Q: The target is a xylose isomerase-like TIM barrel domain-containing protein from Bacillaceae.

Target sequence: MRKIGLQLYSIQTEAEKDLLGTLEKVSDMGYDSVQFAGLFGISAKEVKKVLDSTGLTVAGAHIPLERFSGDAFKRQLEEQMVLGNDLMIMPYLTEEQRQSIDDYKRVADTLNEAGVRSKEYGIRVAYHNHDFEFYKLEGKLPFDVIFQETDSELVKMELDTYWAKYAGFEPEELLNKYKYRCVSFHLKDMTTKDDKKVSTIAGSGILDMRGFLEIADEERIDYCVIEQEYFEGNPLMEVEKGVQNIKALL

Starting minibinder: MEILKVYRFDGYYYIEARLESGKLKSLAYENAEGFNPDSPAVIAASAKKFGVSEDEARRALREARRR

Predicted structure:
Amino acid sequence: MRKIGLQLYSIQTEAEKDLLGTLEKVSDMGYDSVQFAGLFGISAKEVKKVLDSTGLTVAGAHIPLERFSGDAFKRQLEEQMVLGNDLMIMPYLTEEQRQSIDDYKRVADTLNEAGVRSKEYGIRVAYHNHDFEFYKLEGKLPFDVIFQETDSELVKMELDTYWAKYAGFEPEELLNKYKYRCVSFHLKDMTTKDDKKVSTIAGSGILDMRGFLEIADEERIDYCVIEQEYFEGNPLMEVEKGVQNIKALL
Amino acid sequence: MEILKVYRFDGYYYIEARLESGKLKSLAYENAEGFNPDSPAVIAASAKKFGVSEDEARRALREARRR
């Protein structure tokens, strides 16, 4: 049966306050894995003990760009090995990091080099999109620049279905263009509130979660990860409902 | 130098600064205790990244906290 993960950013207030206790709660909700966004000063060794005791596995980690090079990258790789993680994901560029197409080409170069180095650790490198990769810059889509300027064996894709749709692009069309490149889906669902697109409980919005799960099986996408950023109520209860909804589709 | 923004995203704190040259630079770091402009580690990392003394970094960080 397909495993469903949670990106801990969805509940970062709880995770920041008590990462180890949060992992136990996430396991009790019925999640099979977690995707990390920082460890909040808890050692990877301590986190690994809780992962082992709960049976949670790791579905990647979001790592800022500056940690994909130099000595910082070596330390990051060693930490991720302790966690039992096989996927380091660069999820976000600050405005100063994405001023030009040349900036995106430099990002691609950094990730290619990181991909070469990470192979020895059994760890893959991926890029995670937001909306801004889909807005033309100097006549080009930065999304295409990233994936055309990186070696497909070195740099994989984490496709955020919400942000692709937000920017007006269909996830299935992007996957067909970059066939078998995606190793992680962010199942971030969408609704409209006050005429604005916002995230919502996975399976309760307008995105075709069943269709994405079918594509994930067909293309052997390793990780299906729930993320939610907008909450009408208690975030813990909402992400718990999300995993119930998604697992009902399996 | 001047710190323009401090914010949290995706488990990391981001500091965005303008250098004396006018150039923009950013630093991401992880801290269990949140943004702390008095932390020696935050001060040292900021000074290194932004190419300034630790005293200058400390002053800029404290100014950013007041805002």

A: Every structure and effect described here comes from a computational prediction of the complex, not from measurement.

Q: What does L24K/E30D do to the starting binder?

A: Predicted affinity increases, and this candidate becomes the running best. Binder Leu24 rests against target Glu96, which Lys24 only grazes. In a binder loop, the shorter Asp30 keeps Glu30's salt bridge to target Arg67 and hydrogen bond to the Leu39 backbone, but gives up Gly38 and Phe40. Binder Tyr12 gains contacts with target Ala37 and Gly38, perhaps reflecting a closer fit. Neither substitution can be credited alone.

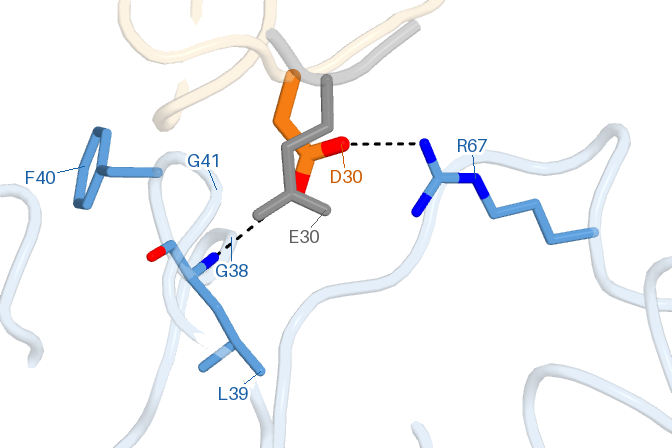
E30D beside target Leu39, Phe40 and Arg67, with the old side chain gray, the new one orange and target residues blue. In every panel, a dashed line is a polar contact in that particular model; the text goes by what most predictions agree on, which may be fewer bonds.

Q: What about F9Y/Y12F?

A: The pair is predicted to be neutral, so the running best stands. Binder Tyr9 keeps phenylalanine's packing against target Tyr92 and His130 and adds a hydrogen bond to His130. Binder Phe12, lacking a hydroxyl, loses the hydrogen bonds to the target backbone at Gly38 and His62. Gain and loss may cancel.

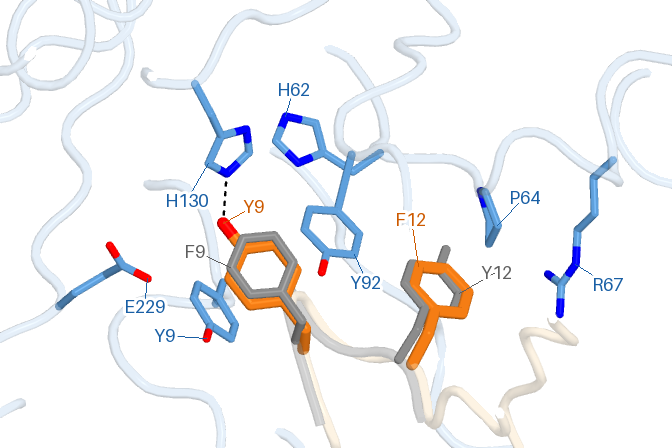
F9Y and Y12F near target His62, Pro64, Tyr92 and His130.

Q: And L27D/K49Y?

A: Predicted affinity decreases sharply, and both are dropped. Binder Lys49 forms a salt bridge with target Glu66, and binder Leu27 lies just beside that glutamate. The candidate has no reliable placement, but removing a positive charge and adding a negative one near Glu66 is plausibly unfavorable.

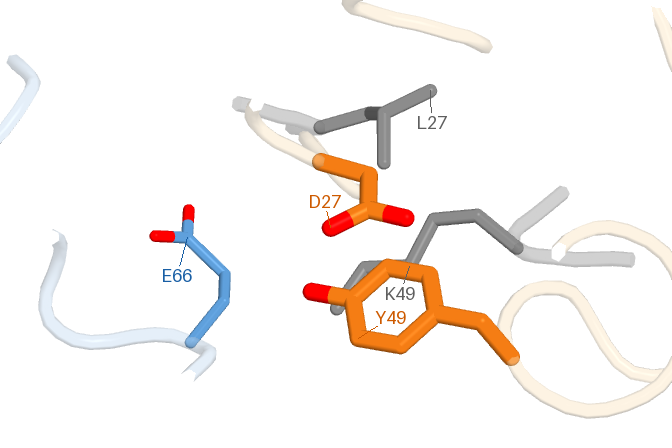
L27D and K49Y around target Glu66.

Q: How does I15L/A17V/K49R fare?

A: The modelled interaction gets much stronger, and all three join the running best. In the binder's first helix, Arg49 pairs with target Glu96, where Lys49 pairs with Glu66. Binder Leu27 now lies against target Glu66, and binder Asn31 gains a hydrogen bond to the target's Ala37 backbone. Positions 15 and 17, in the second strand, make no lasting target contact before or after. They might adjust the binder's own packing, but their share cannot be separated from arginine's.

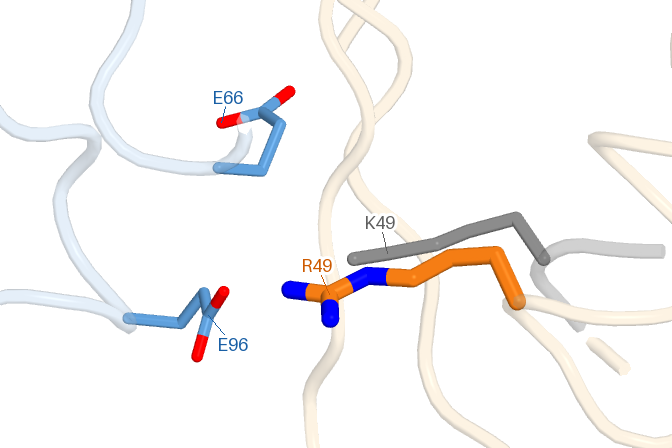
K49R with target Glu66 and Glu96.

Q: What happens with K5R/L27R?

A: Predicted affinity is lower, so neither is kept. Binder Lys5 has a salt bridge to target Glu95 that Arg5 fails to hold despite its equal charge. Binder Arg27 only brushes target Glu66, losing leucine's packing. A complementary charge seems to need suitable geometry too.

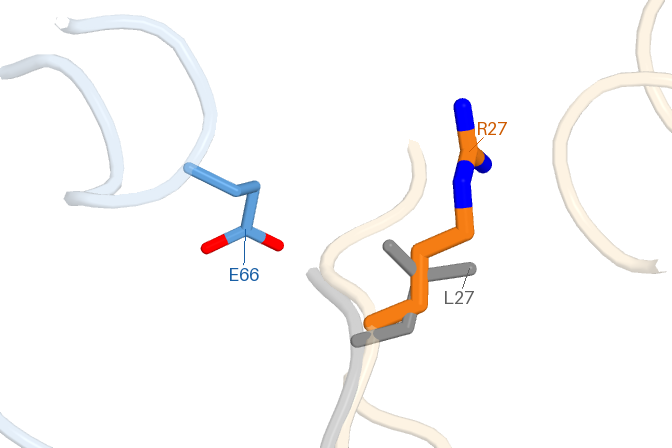
L27R beside target Glu66.

Q: What is the effect of F9I/K25P/S26Y?

A: It is predicted to be strongly deleterious and is set aside. With no dependable pose, only the old contacts offer clues. Binder Phe9 sits against target Tyr92 and His130, and binder Ser26 hydrogen-bonds to target Thr94 and Glu96, where tyrosine may be too bulky. Binder Lys25 hardly meets the target, but proline could distort the third strand.

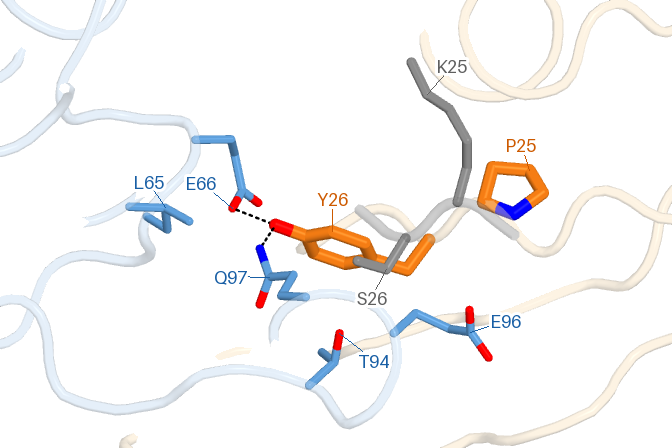
K25P and S26Y near target Thr94, Glu96 and Gln97.

Q: And Y7Q/Y13W/D30E?

A: Predicted affinity is far lower, leaving the running best unchanged. The new contacts are uncertain. Binder Tyr7 packs against and hydrogen-bonds to target Tyr92, so losing its ring may be costly. Binder Tyr13 only skims target Glu16, and Glu30 restores a starting residue able to pair with target Arg67. No single cause is isolated.

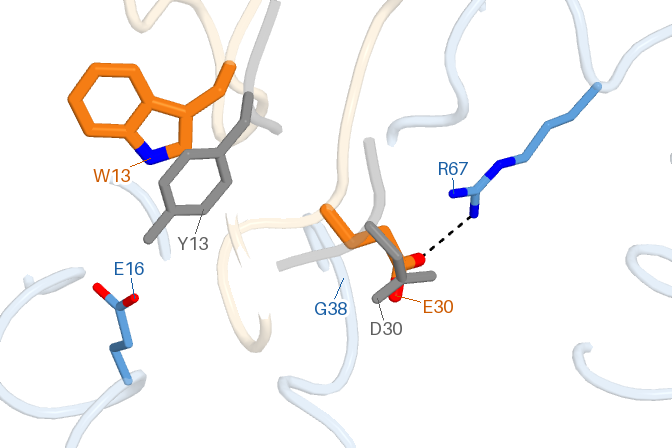
Y13W and D30E with target Glu16, Gly38 and Arg67.

Q: What does D10L/Y12W/Y14V do?

A: The modelled interaction gets much weaker, and the candidate, which finds no convincing position, is discarded. In the running best, binder Asp10 and Tyr12 hydrogen-bond to target His62, while binder Tyr14 covers target Tyr92 and Thr94. Removing polar groups, enlarging one ring and deleting another probably disrupts this central patch.

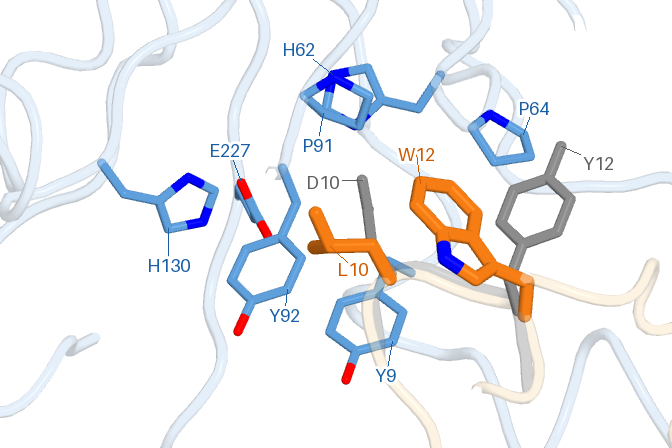
D10L and Y12W near target His62, Pro64, Pro91 and Glu227.

Q: How about F9W/L27V?

A: Predicted affinity decreases greatly, and neither is retained. Binder Trp9 keeps the packing against target Tyr92 and His130 and adds a hydrogen bond to His130. However, the smaller binder Val27 scarcely reaches target Glu66, and binder Ser26 loses its hydrogen bond to target Thr94 and its packing against Glu96. Either substitution might shift the third strand.

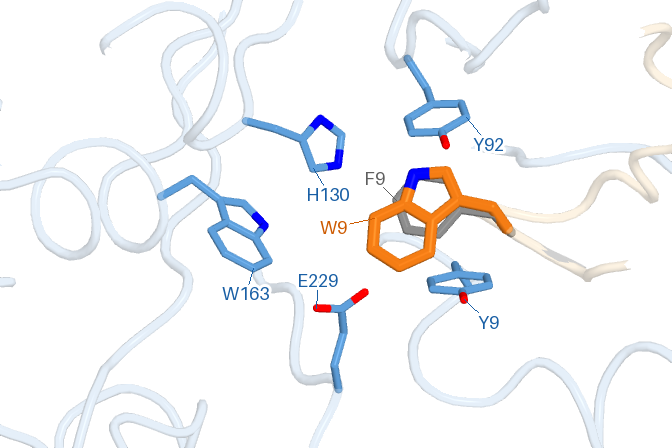
F9W among target Tyr9, Tyr92, His130 and Trp163.

Q: What comes of K5H/N31L?

A: This pair is predicted to be highly deleterious and is not carried forward. No trustworthy pose emerges. Histidine, mostly uncharged, is unlikely to replace binder Lys5's salt bridge to target Glu95. Leucine's side chain cannot reproduce binder Asn31's hydrogen bonds to the target backbone at Ala37, Leu39 and Phe40.

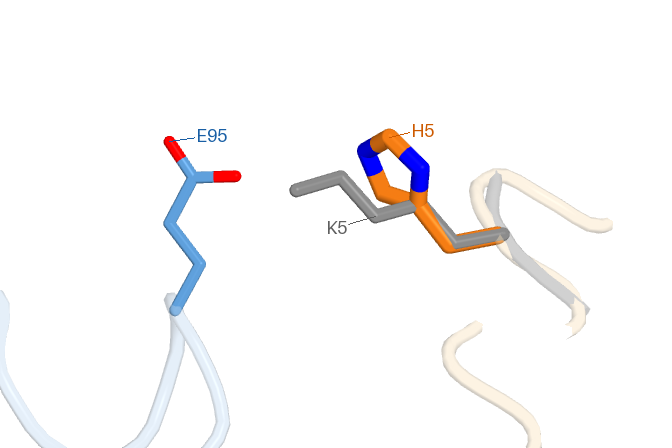
K5H, laid onto the earlier design's pose, beside target Glu95.

Q: And A41R/R66A?

A: Predicted affinity is essentially unchanged, and the running best stays. These binder positions, in the first and second helices, have no persistent target contact with either side chain, which may explain the tolerance.

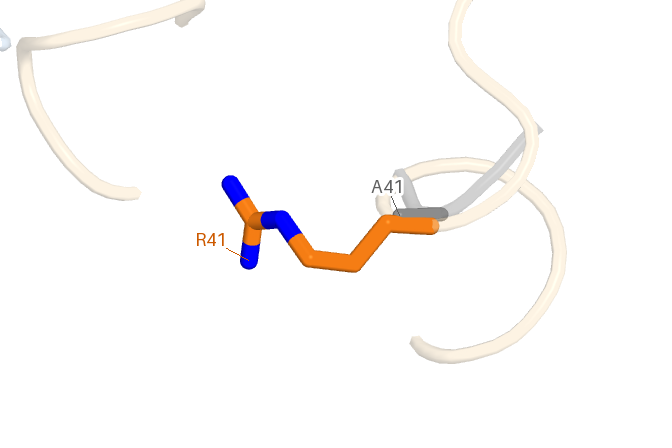
A41R, with no target residue close enough to draw.

Q: What does F9H/R62A do?

A: Predicted affinity is higher, making this the running best. Binder His9 preserves the packing against target Tyr92 and His130 and adds a hydrogen bond to His130, while binder Tyr12 regains its bond to the target's Gly38 backbone. Tyrosine and tryptophan at position 9 also bond to His130 in candidates that do not improve, so histidine's compactness may matter. Binder position 62 stays off the interface, though a contribution from R62A cannot be excluded.

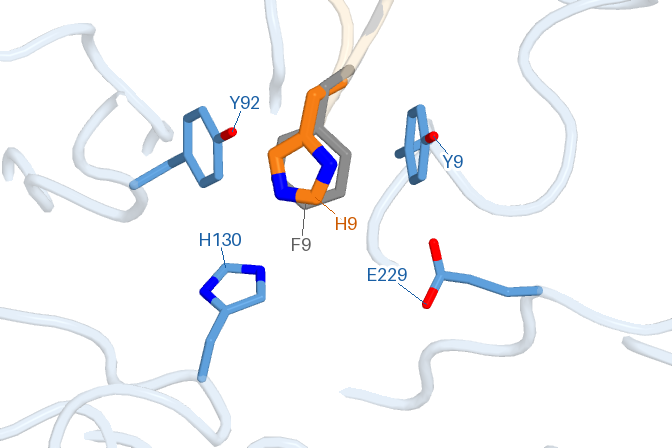
F9H with target Tyr9, Tyr92, His130 and Glu229.

Q: How does Y12Q/S26K/N31F compare?

A: The modelled interaction gets far weaker, so all three are dropped. The candidate cannot be placed with confidence. Binder Tyr12 and Asn31 both hydrogen-bond to target backbone, and binder Ser26 to target Thr94 and Glu96. Such bonds depend on precise reach, which glutamine and lysine may miss, and phenylalanine has no polar group to offer.

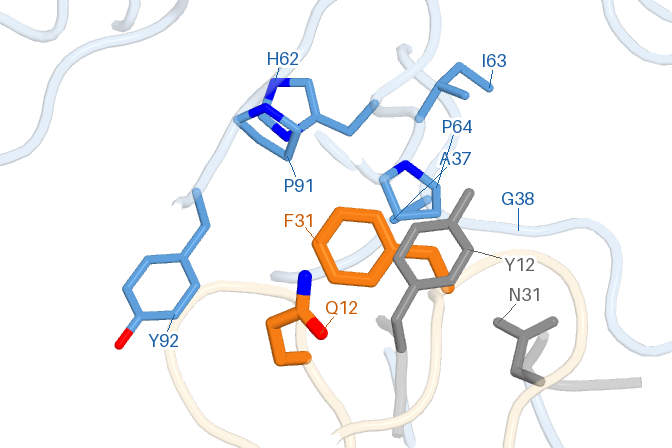
Y12Q and N31F near target Ala37, Gly38, His62 and Pro64.

Q: What about L27I/D30A?

A: Predicted affinity decreases steeply, and the running best holds. The binding arrangement is unresolved, but alanine cannot keep binder Asp30's salt bridge to target Arg67. Isoleucine, branching nearer the backbone, may also fit against target Glu66 less well than binder Leu27.

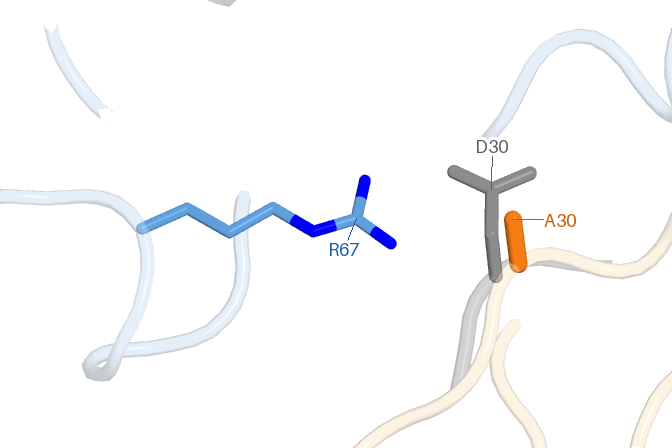
D30A beside target Arg67.

Q: And E20P/S26N/D30E?

A: The combination is predicted to be severely deleterious and is left behind. No clear pose shows why. Binder Glu20 makes no regular target contact, though proline could strain its loop. Lengthening binder Ser26 may upset its bonds to target Thr94 and Glu96, and lengthening binder Asp30 may alter its pairing with target Arg67.

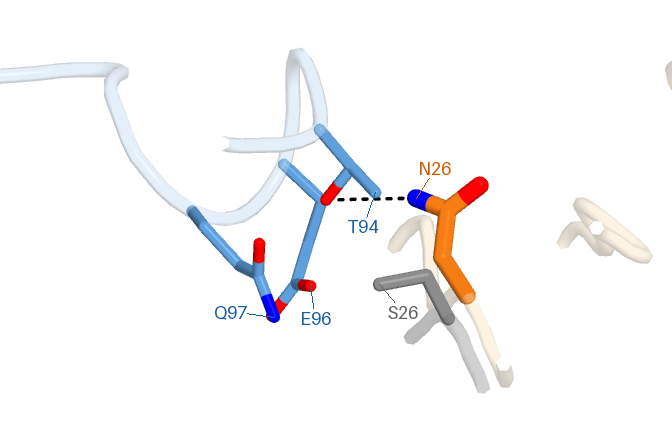
S26N with target Thr94, Glu96 and Gln97.

Q: What happens with D10W/N31I?

A: Predicted affinity is much lower, and neither is adopted. Binder Asp10 touches target Pro91 and sits near the like-charged Glu227, whereas Trp10 lies against target Gln7, Tyr9, His62, His186 and Glu227. Binder Ile31 touches target Glu16 and Phe40 but loses asparagine's hydrogen bonds to the target backbone. The added packing may not repay those bonds, or burying polar target groups may itself be costly.

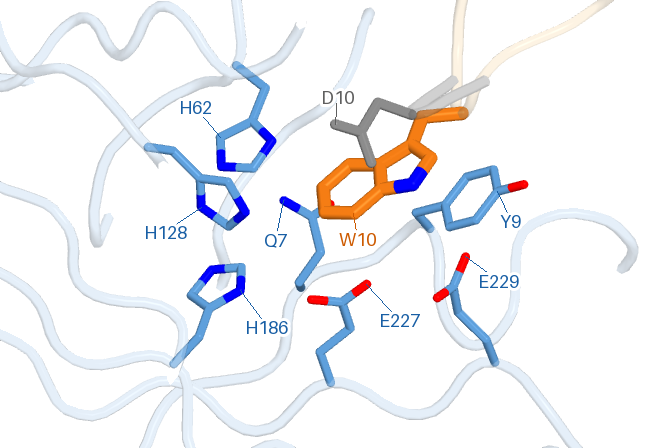
D10W among target Gln7, Tyr9, His62, His186 and Glu227.

Q: Which design is best overall?

A: The one carrying F9H/I15L/A17V/L24K/E30D/K49R/R62A. Its predicted affinity is far higher than the starting binder's, and its interface is confidently modelled.

Final sequence: MEILKVYRHDGYYYLEVRLESGKKKSLAYDNAEGFNPDSPAVIAASAKRFGVSEDEARRALAEARRR

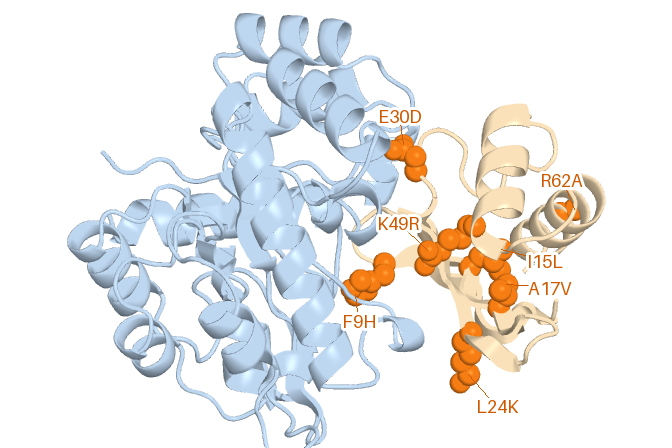
The final complex, with the target pale blue, the binder pale orange and side chains that differ from the start as orange spheres.

Q: What does this target want from a binder?

A: The predictions favor a sheet presenting rings and well-placed hydrogen bonds to the target's loops. Binder Tyr7, His9 and Tyr14 gather around target Tyr92, with His9 also bonding to His130. Binder Tyr12 and Asn31 supply polar groups for exposed target backbone, and the small binder Ser26 fits target Thr94 and Glu96. Binder Leu27 and Ala28 meet target Glu66 and Pro64. Around these, binder Lys5, Asp30 and Arg49 pair with target Glu95, Arg67 and Glu96, respectively.

Because the substitutions come in groups, individual preferences remain inferences. The predictions disfavor candidates with larger residues at binder position 26, hydrophobic ones at 10 or 31, replacements for Lys5 or Leu27, or prolines at 20 or 25. They favor keeping the hydrogen bonds and salt bridges over trading them for bulk.